The target is a maleylpyruvate isomerase N-terminal domain-containing protein from Actinomycetes, possibly one domain of it: MMIFGPAIDTRPLFPRERRALLDLLGSLDPRDWARPTVCPGWNVHDVVGHVLNDYLRRLSGSRDGHGGAIFVGDETLPAYLARTNEEFVRAIRQCSPQVMIELLAHLGPKLDAL

The starting antibody Fv, numbered sequentially along each chain, is: VH: QVQLQESGPGLVKPSETLSLTCTVSGGSISSNGFDWGWIRQPPGKGLEWIGSIHYGGSANYNPSLKSRVTISVDTSKNQFSLKMNSMTAADTAVYYCAREEYIITISISSHLFMDADYWGQGTLVTVSS VL: QSALTQPPSVSGAPGQRVAISCTGSSAKSGGPLVVHWYQQLPRTAPKLLIYGNFKRASGVPDRFSGSQSGTSASLVITGLQPEDEADYFCQSYEYRTRISVFGTGTKVTVL

Every structure and outcome here comes from computational prediction, not from an experiment.

## Step 1: Light 51, 95 and 98

The light chain takes tryptophan in place of Tyr51, histidine in place of Tyr95 and tyrosine in place of Arg98. Tyr51 has no steady contact, Tyr95 rests on target Leu24 and Ser27, and Arg98 forms salt bridges with target Asp29 and Asp32. Is this a gain, a loss or neutral?

A large predicted loss, with no reliable pose. Losing Arg98's charge pairing is a plausible cause, though the substitutions cannot be separated.

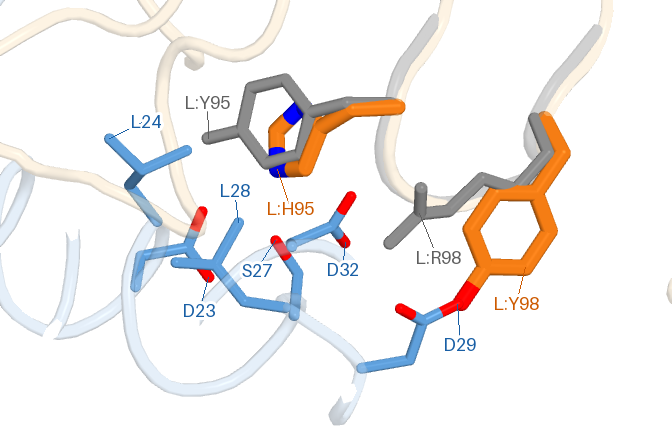
Light Tyr98 and His95, overlaid on the earlier pose near target Leu24, Asp29 and Asp32, with old side chains gray, new ones orange and target residues blue. Throughout, dashed lines are the polar contacts of just the one model drawn; only those that persist from model to model count as bonds in the text.

## Step 2: Heavy 32 and 112, light 51 and 95

Leucine replaces heavy Asn32 and phenylalanine replaces heavy Leu112, both at the interface's edge. Threonine replaces the uninvolved light Tyr51, and glutamate replaces light Tyr95, beside target Leu24. Is the binder improved?

It appears not: predicted binding worsens sharply, and placement becomes uncertain. Glu95 may be repelled by nearby target Asp23.

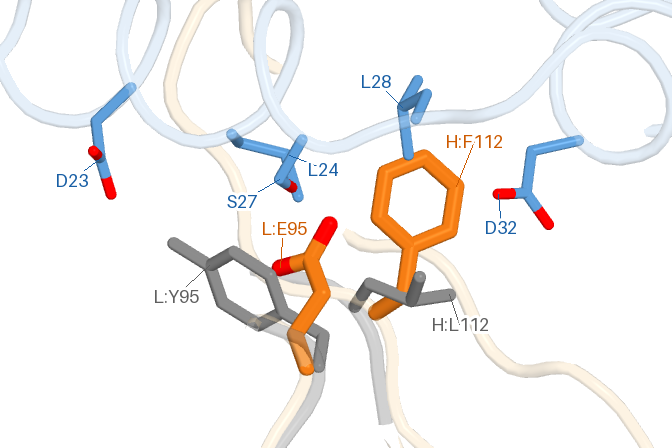
Heavy Phe112 and light Glu95, overlaid on the earlier pose near target Asp23, Leu24 and Leu28.

## Step 3: Heavy 58 and 104

The heavy chain takes tryptophan in place of Ser58, which grazes target Arg31, and asparagine in place of Ile104, which nestles against target Leu24, Leu28 and Val44. How is binding affected?

Very unfavourably, by prediction, and no dependable pose emerges. A polar amide probably suits that hydrophobic patch poorly, though the bulky tryptophan could also interfere.

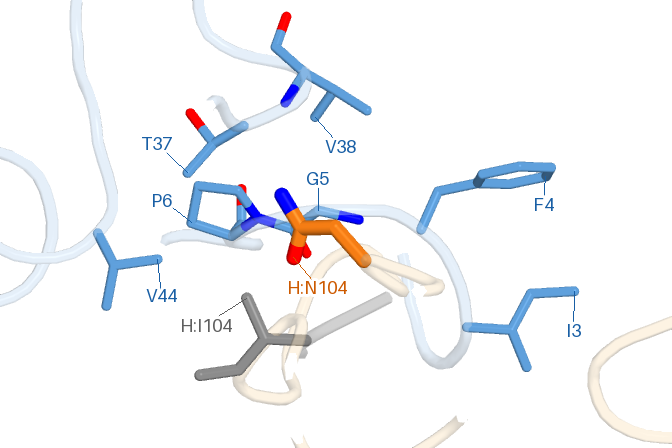
Heavy Asn104, overlaid on the earlier pose near target Phe4, Val38 and Val44.

## Step 4: Heavy 110, light 55 and 95

Arginine replaces both heavy Ser110, which touches target Leu21, and light Lys55, which has no lasting contact. Glutamine replaces light Tyr95, over target Leu24 and Ser27. Would affinity rise?

No, predicted affinity falls steeply, and the antibody finds no settled position. A long, charged residue may fit badly against Leu21, but it is not tested alone.

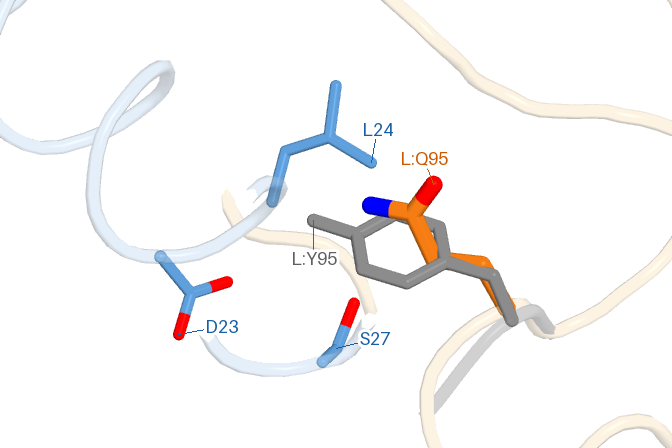
Light Gln95, overlaid on the earlier pose near target Asp23, Leu24 and Ser27.

## Step 5: Heavy 102

The only substitution is phenylalanine in place of heavy Tyr102, a CDR-H3 residue lying against target Arg35. Gain, loss or neutral?

A large predicted gain, making this the best design so far. Phe102 keeps Arg35 and adds target Asp32 and Val44, while heavy Asn32 gains a hydrogen bond to the backbone of target Ala34. Without a hydroxyl to accommodate, the ring probably settles more easily.

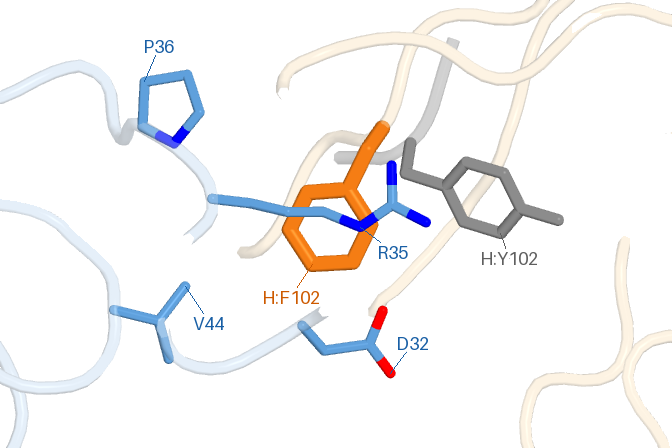
Phenylalanine in place of heavy Tyr102, with target Asp32, Arg35 and Val44.

## Step 6: Heavy 60, 108 and 111, light 95

The heavy chain takes aspartate in place of Asn60, threonine in place of Ile108 and tyrosine in place of His111; these skim target Arg31, Glu17 and Leu24, respectively. Arginine replaces light Tyr95, now hydrogen-bonded to target Asp23. Does the binder improve?

It appears so: predicted binding strengthens, and all four carry forward. The pose shifts, with Asp60 forming a salt bridge to Arg31 and Thr108 meeting target Leu13 and Glu17. Arg95 pairs with Asp23, still covers Leu24 and hydrogen-bonds to target Ser27. Complementary charge is a likely explanation, though no single substitution can claim the credit.

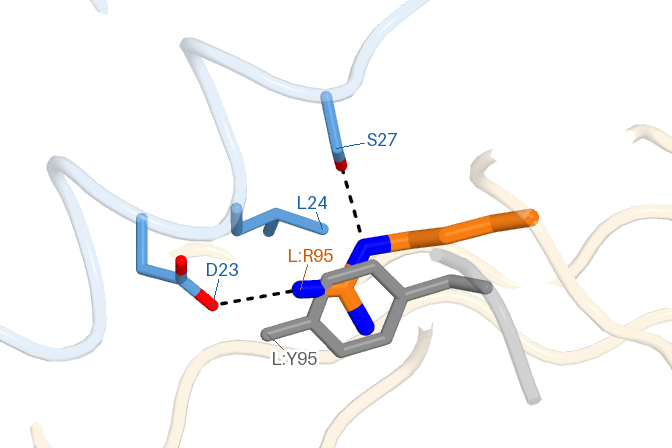
Arginine in place of light Tyr95, with target Asp23, Leu24 and Ser27.

## Step 7: Heavy 106

Glycine goes in place of heavy Ile106, which sits against target Leu21, Val44 and Val47. What is the effect on binding?

Strongly unfavourable in the model, which no longer places the antibody reliably. Glycine presumably leaves this hydrophobic patch unfilled and may also loosen CDR-H3.

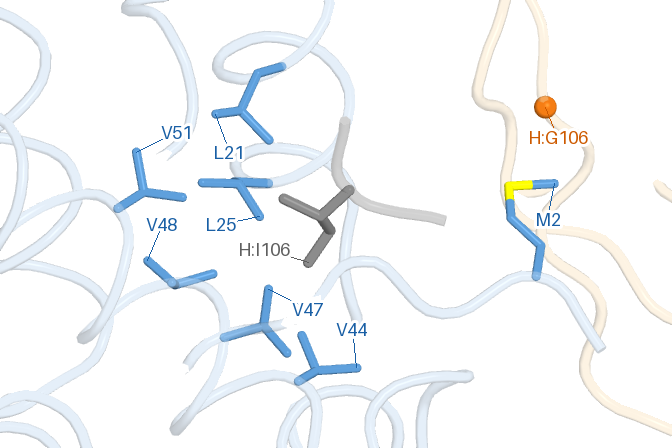
Heavy Gly106, overlaid on the earlier pose near target Leu21, Val44 and Val47.

## Step 8: Heavy 102 and 112

Tyrosine returns in place of heavy Phe102, against target Arg35. Phenylalanine replaces heavy Leu112, which brushes target Leu24, Leu28 and Asp32. Would this boost affinity?

No, computed affinity drops greatly. Yet Tyr102 retains Arg35 and Phe112 presses more closely on its target neighbours, so contacts do not explain the result. Step 5 makes the restored hydroxyl a suspect.

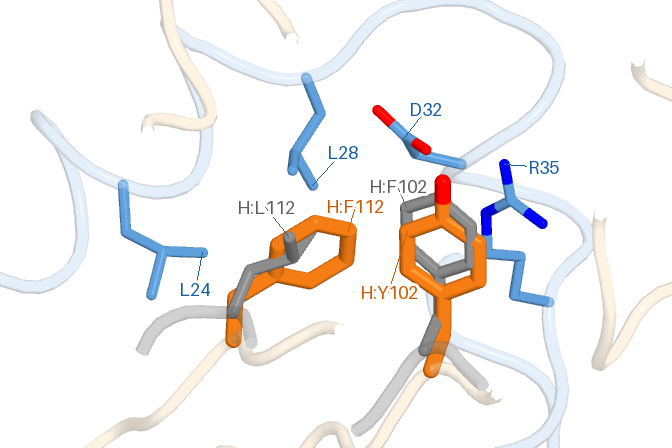
Heavy Tyr102 and Phe112, with target Leu24, Leu28, Asp32 and Arg35.

## Step 9: Heavy 54

Glutamate goes in place of heavy His54, a CDR-H2 residue leaning on target Arg31. Is that a gain, a loss or neutral?

A large predicted loss. Glu54 touches Arg31 without forming a salt bridge, while heavy Asn32 loses target Ala34 and heavy Ile104 loses target Arg35. With heavy Asp60 already paired to Arg31, another acid may crowd in too much negative charge.

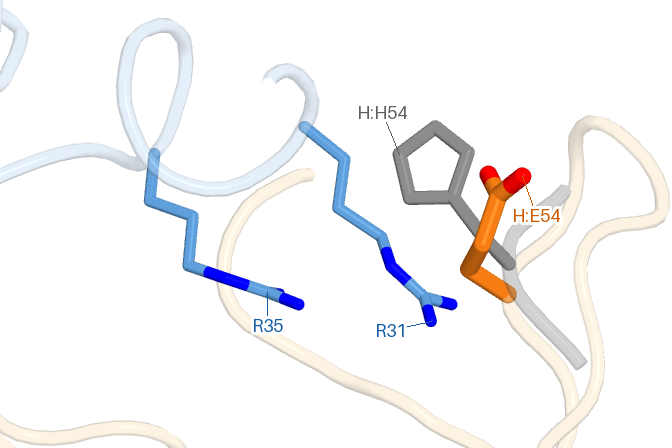
Glutamate in place of heavy His54, with target Arg31 and Arg35.

## Step 10: Heavy 107 and 111

Asparagine replaces heavy Ser107 and glutamine replaces heavy Tyr111, which only graze target Leu13 and Leu24, respectively. Is the binder improved?

It appears not: predicted binding hardly changes, and neither is kept. Asn107 has no steady contact and Gln111 remains marginal, suggesting that these side chains contribute little.

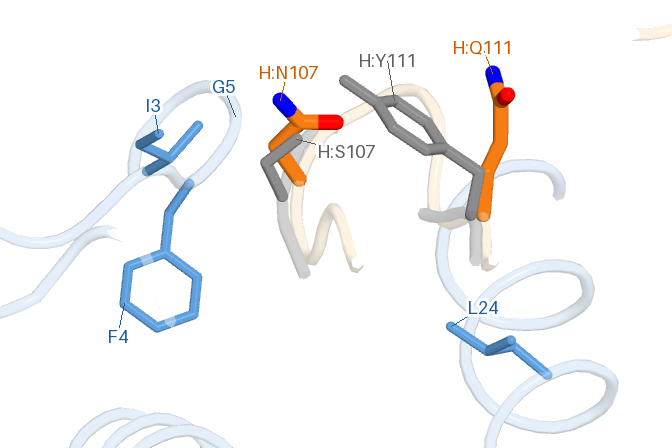
Heavy Asn107 and Gln111, with target Ile3, Phe4 and Leu24.

## Step 11: Heavy 33, 34 and 108

The heavy chain takes alanine in place of Gly33, tyrosine in place of Phe34 and proline in place of Thr108. The first two lightly touch the target's Arg35 loop, while Thr108 meets target Leu13 and Glu17. How does binding respond?

Favourably, by prediction, giving a new best design so far. Ala33 rests on target Pro36, while Tyr34 and Pro108 make only faint contact. Heavy Ile106 trades target Leu21 for Val48. The added methyl may help, as may stiffer loops, but the contributions are not isolated.

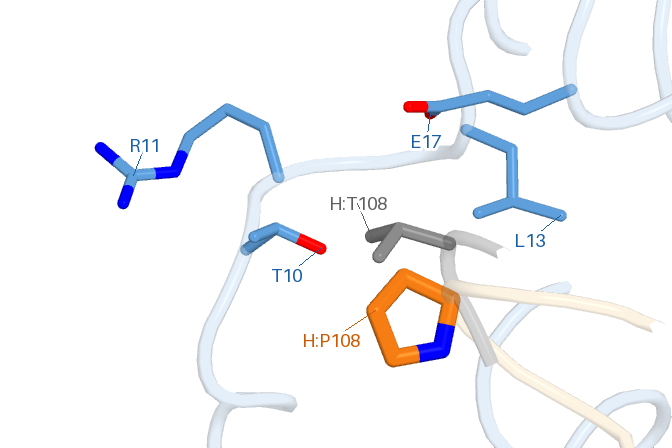
Proline in place of heavy Thr108, with target Arg11, Leu13 and Glu17.

## Step 12: Heavy 104, 107 and 110

Threonine replaces heavy Ile104, which contacts target Arg35 and Val44. Tyrosine replaces heavy Ser107, near target Leu13, and valine replaces heavy Ser110, against target Leu21 and Leu24. Would affinity go up?

No, predicted affinity goes far down. Tyr107 gains a hydrogen bond to the backbone of target Arg11, and Val110 keeps both leucines. However, Thr104 loses Arg35, and heavy Asp35 loses its salt bridge to target Arg31. As in step 3, a polar residue at 104 may be the problem.

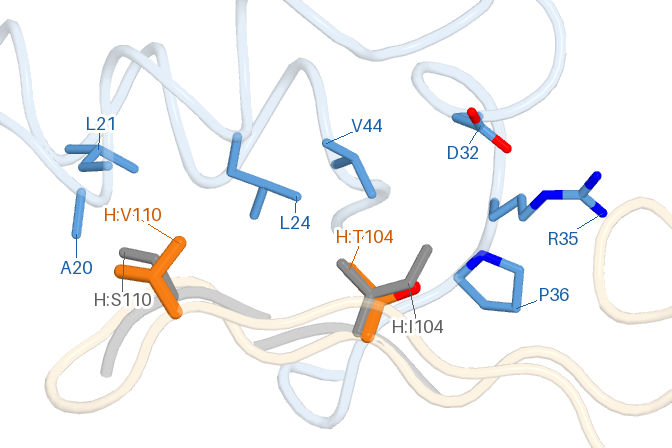
Heavy Thr104 and Val110, with target Leu21, Leu24, Arg35 and Val44.

## Step 13: Heavy 34, 106 and 111

Phenylalanine replaces heavy Tyr34 and arginine replaces heavy Tyr111, both peripheral. Threonine replaces heavy Ile106, now against target Val47 and Val48. Gain, loss or neutral?

A large predicted loss. Phe34 and Arg111 stay peripheral, but Thr106 leaves both valines and merely brushes target Leu21. Together with step 7, this suggests that 106 needs a substantial hydrophobic side chain.

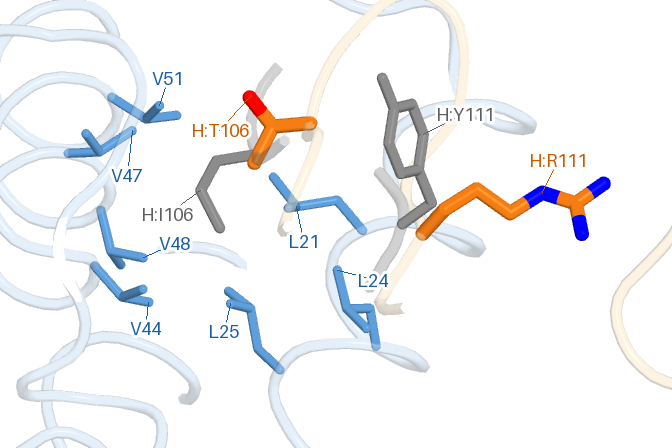
Heavy Thr106 and Arg111, with target Leu21, Leu24, Val47 and Val48.

## Step 14: Heavy 107 and 115

Glycine goes in place of heavy Ser107, which skims target Leu13 and Val51, and serine in place of heavy Asp115, which has no steady contact. Is the binder improved?

It appears so: modelled binding strengthens, and both are kept. Neither new residue touches much, but heavy Pro108 settles onto Leu13 and heavy Ile106 returns from target Val48 to Leu21. The benefit is probably indirect, perhaps through the shape of CDR-H3.

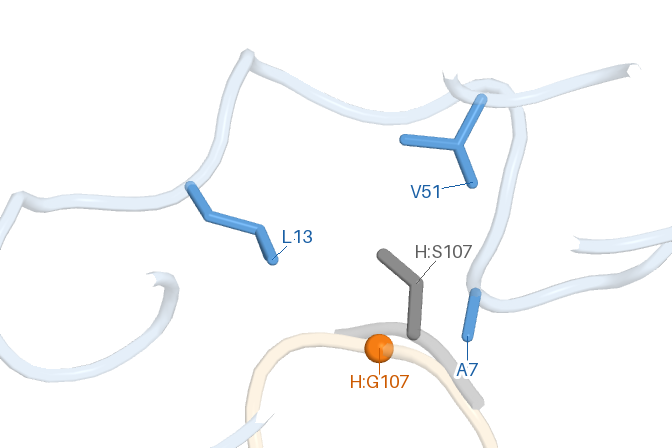
Glycine in place of heavy Ser107, with target Ala7, Leu13 and Val51.

## Step 15: Heavy 102 and 105, light 98

Isoleucine replaces heavy Phe102, against target Arg35, and tyrosine replaces heavy Thr105, which grazes target Leu24. Valine replaces light Arg98, which pairs with target Asp32 but lies near the positive Arg31 and Arg35. What happens to binding?

Predicted binding suffers greatly, leaving no trustworthy pose. Losing the ring at 102 or the salt bridge at 98 could be responsible, as could added bulk at 105.

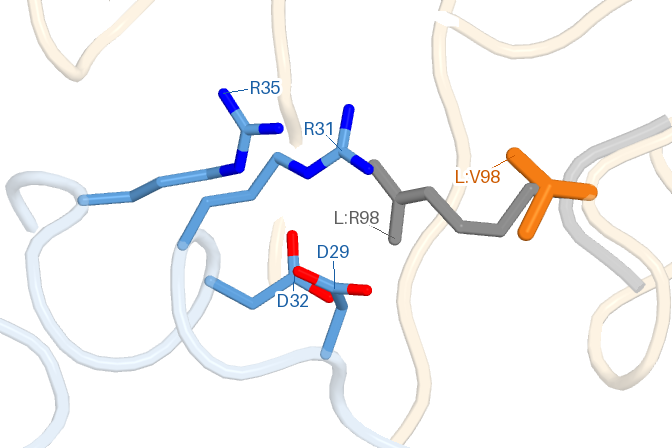
Light Val98, overlaid on the earlier pose near target Asp29, Arg31, Asp32 and Arg35.

## What the target wants

The best design overall comes from step 14 and is predicted to bind far better than the start: VH: QVQLQESGPGLVKPSETLSLTCTVSGGSISSNAYDWGWIRQPPGKGLEWIGSIHYGGSADYNPSLKSRVTISVDTSKNQFSLKMNSMTAADTAVYYCAREEFIITIGPSSYLFMSADYWGQGTLVTVSS VL: QSALTQPPSVSGAPGQRVAISCTGSSAKSGGPLVVHWYQQLPRTAPKLLIYGNFKRASGVPDRFSGSQSGTSASLVITGLQPEDEADYFCQSYERRTRISVFGTGTKVTVL

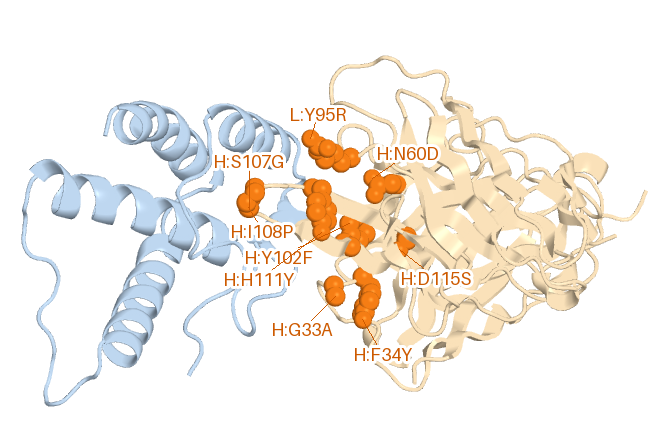
The final complex, with the target pale blue, the binder pale orange and side chains that differ from the start as orange spheres.

The predictions favour a hydrophobic CDR-H3 flanked by complementary charges. Heavy Phe102 lies against target Arg35, heavy Ile104 against Arg35 and Val44, and heavy Ile106 against Leu21 and Val47. The support is most direct for phenylalanine over tyrosine at 102 and isoleucine over glycine at 106.

Around that core, the favoured design sets heavy Asp35 against target Arg31 and Arg35, with heavy Asp60 and His54 also meeting Arg31. Light Arg95 and Arg96 pair with target Asp23, and light Arg98 with Asp32. At the edges, compact heavy Ala33, Pro108 and Ser110 fit target Pro36, Leu13 and Leu21, respectively.

The predictions argue against a hydroxyl on the ring at heavy 102, glycine at heavy 106 and glutamate at heavy 54. Less certainly, since other substitutions accompany them, they also discourage polar residues at heavy 104 or 106 and removal of light Arg98.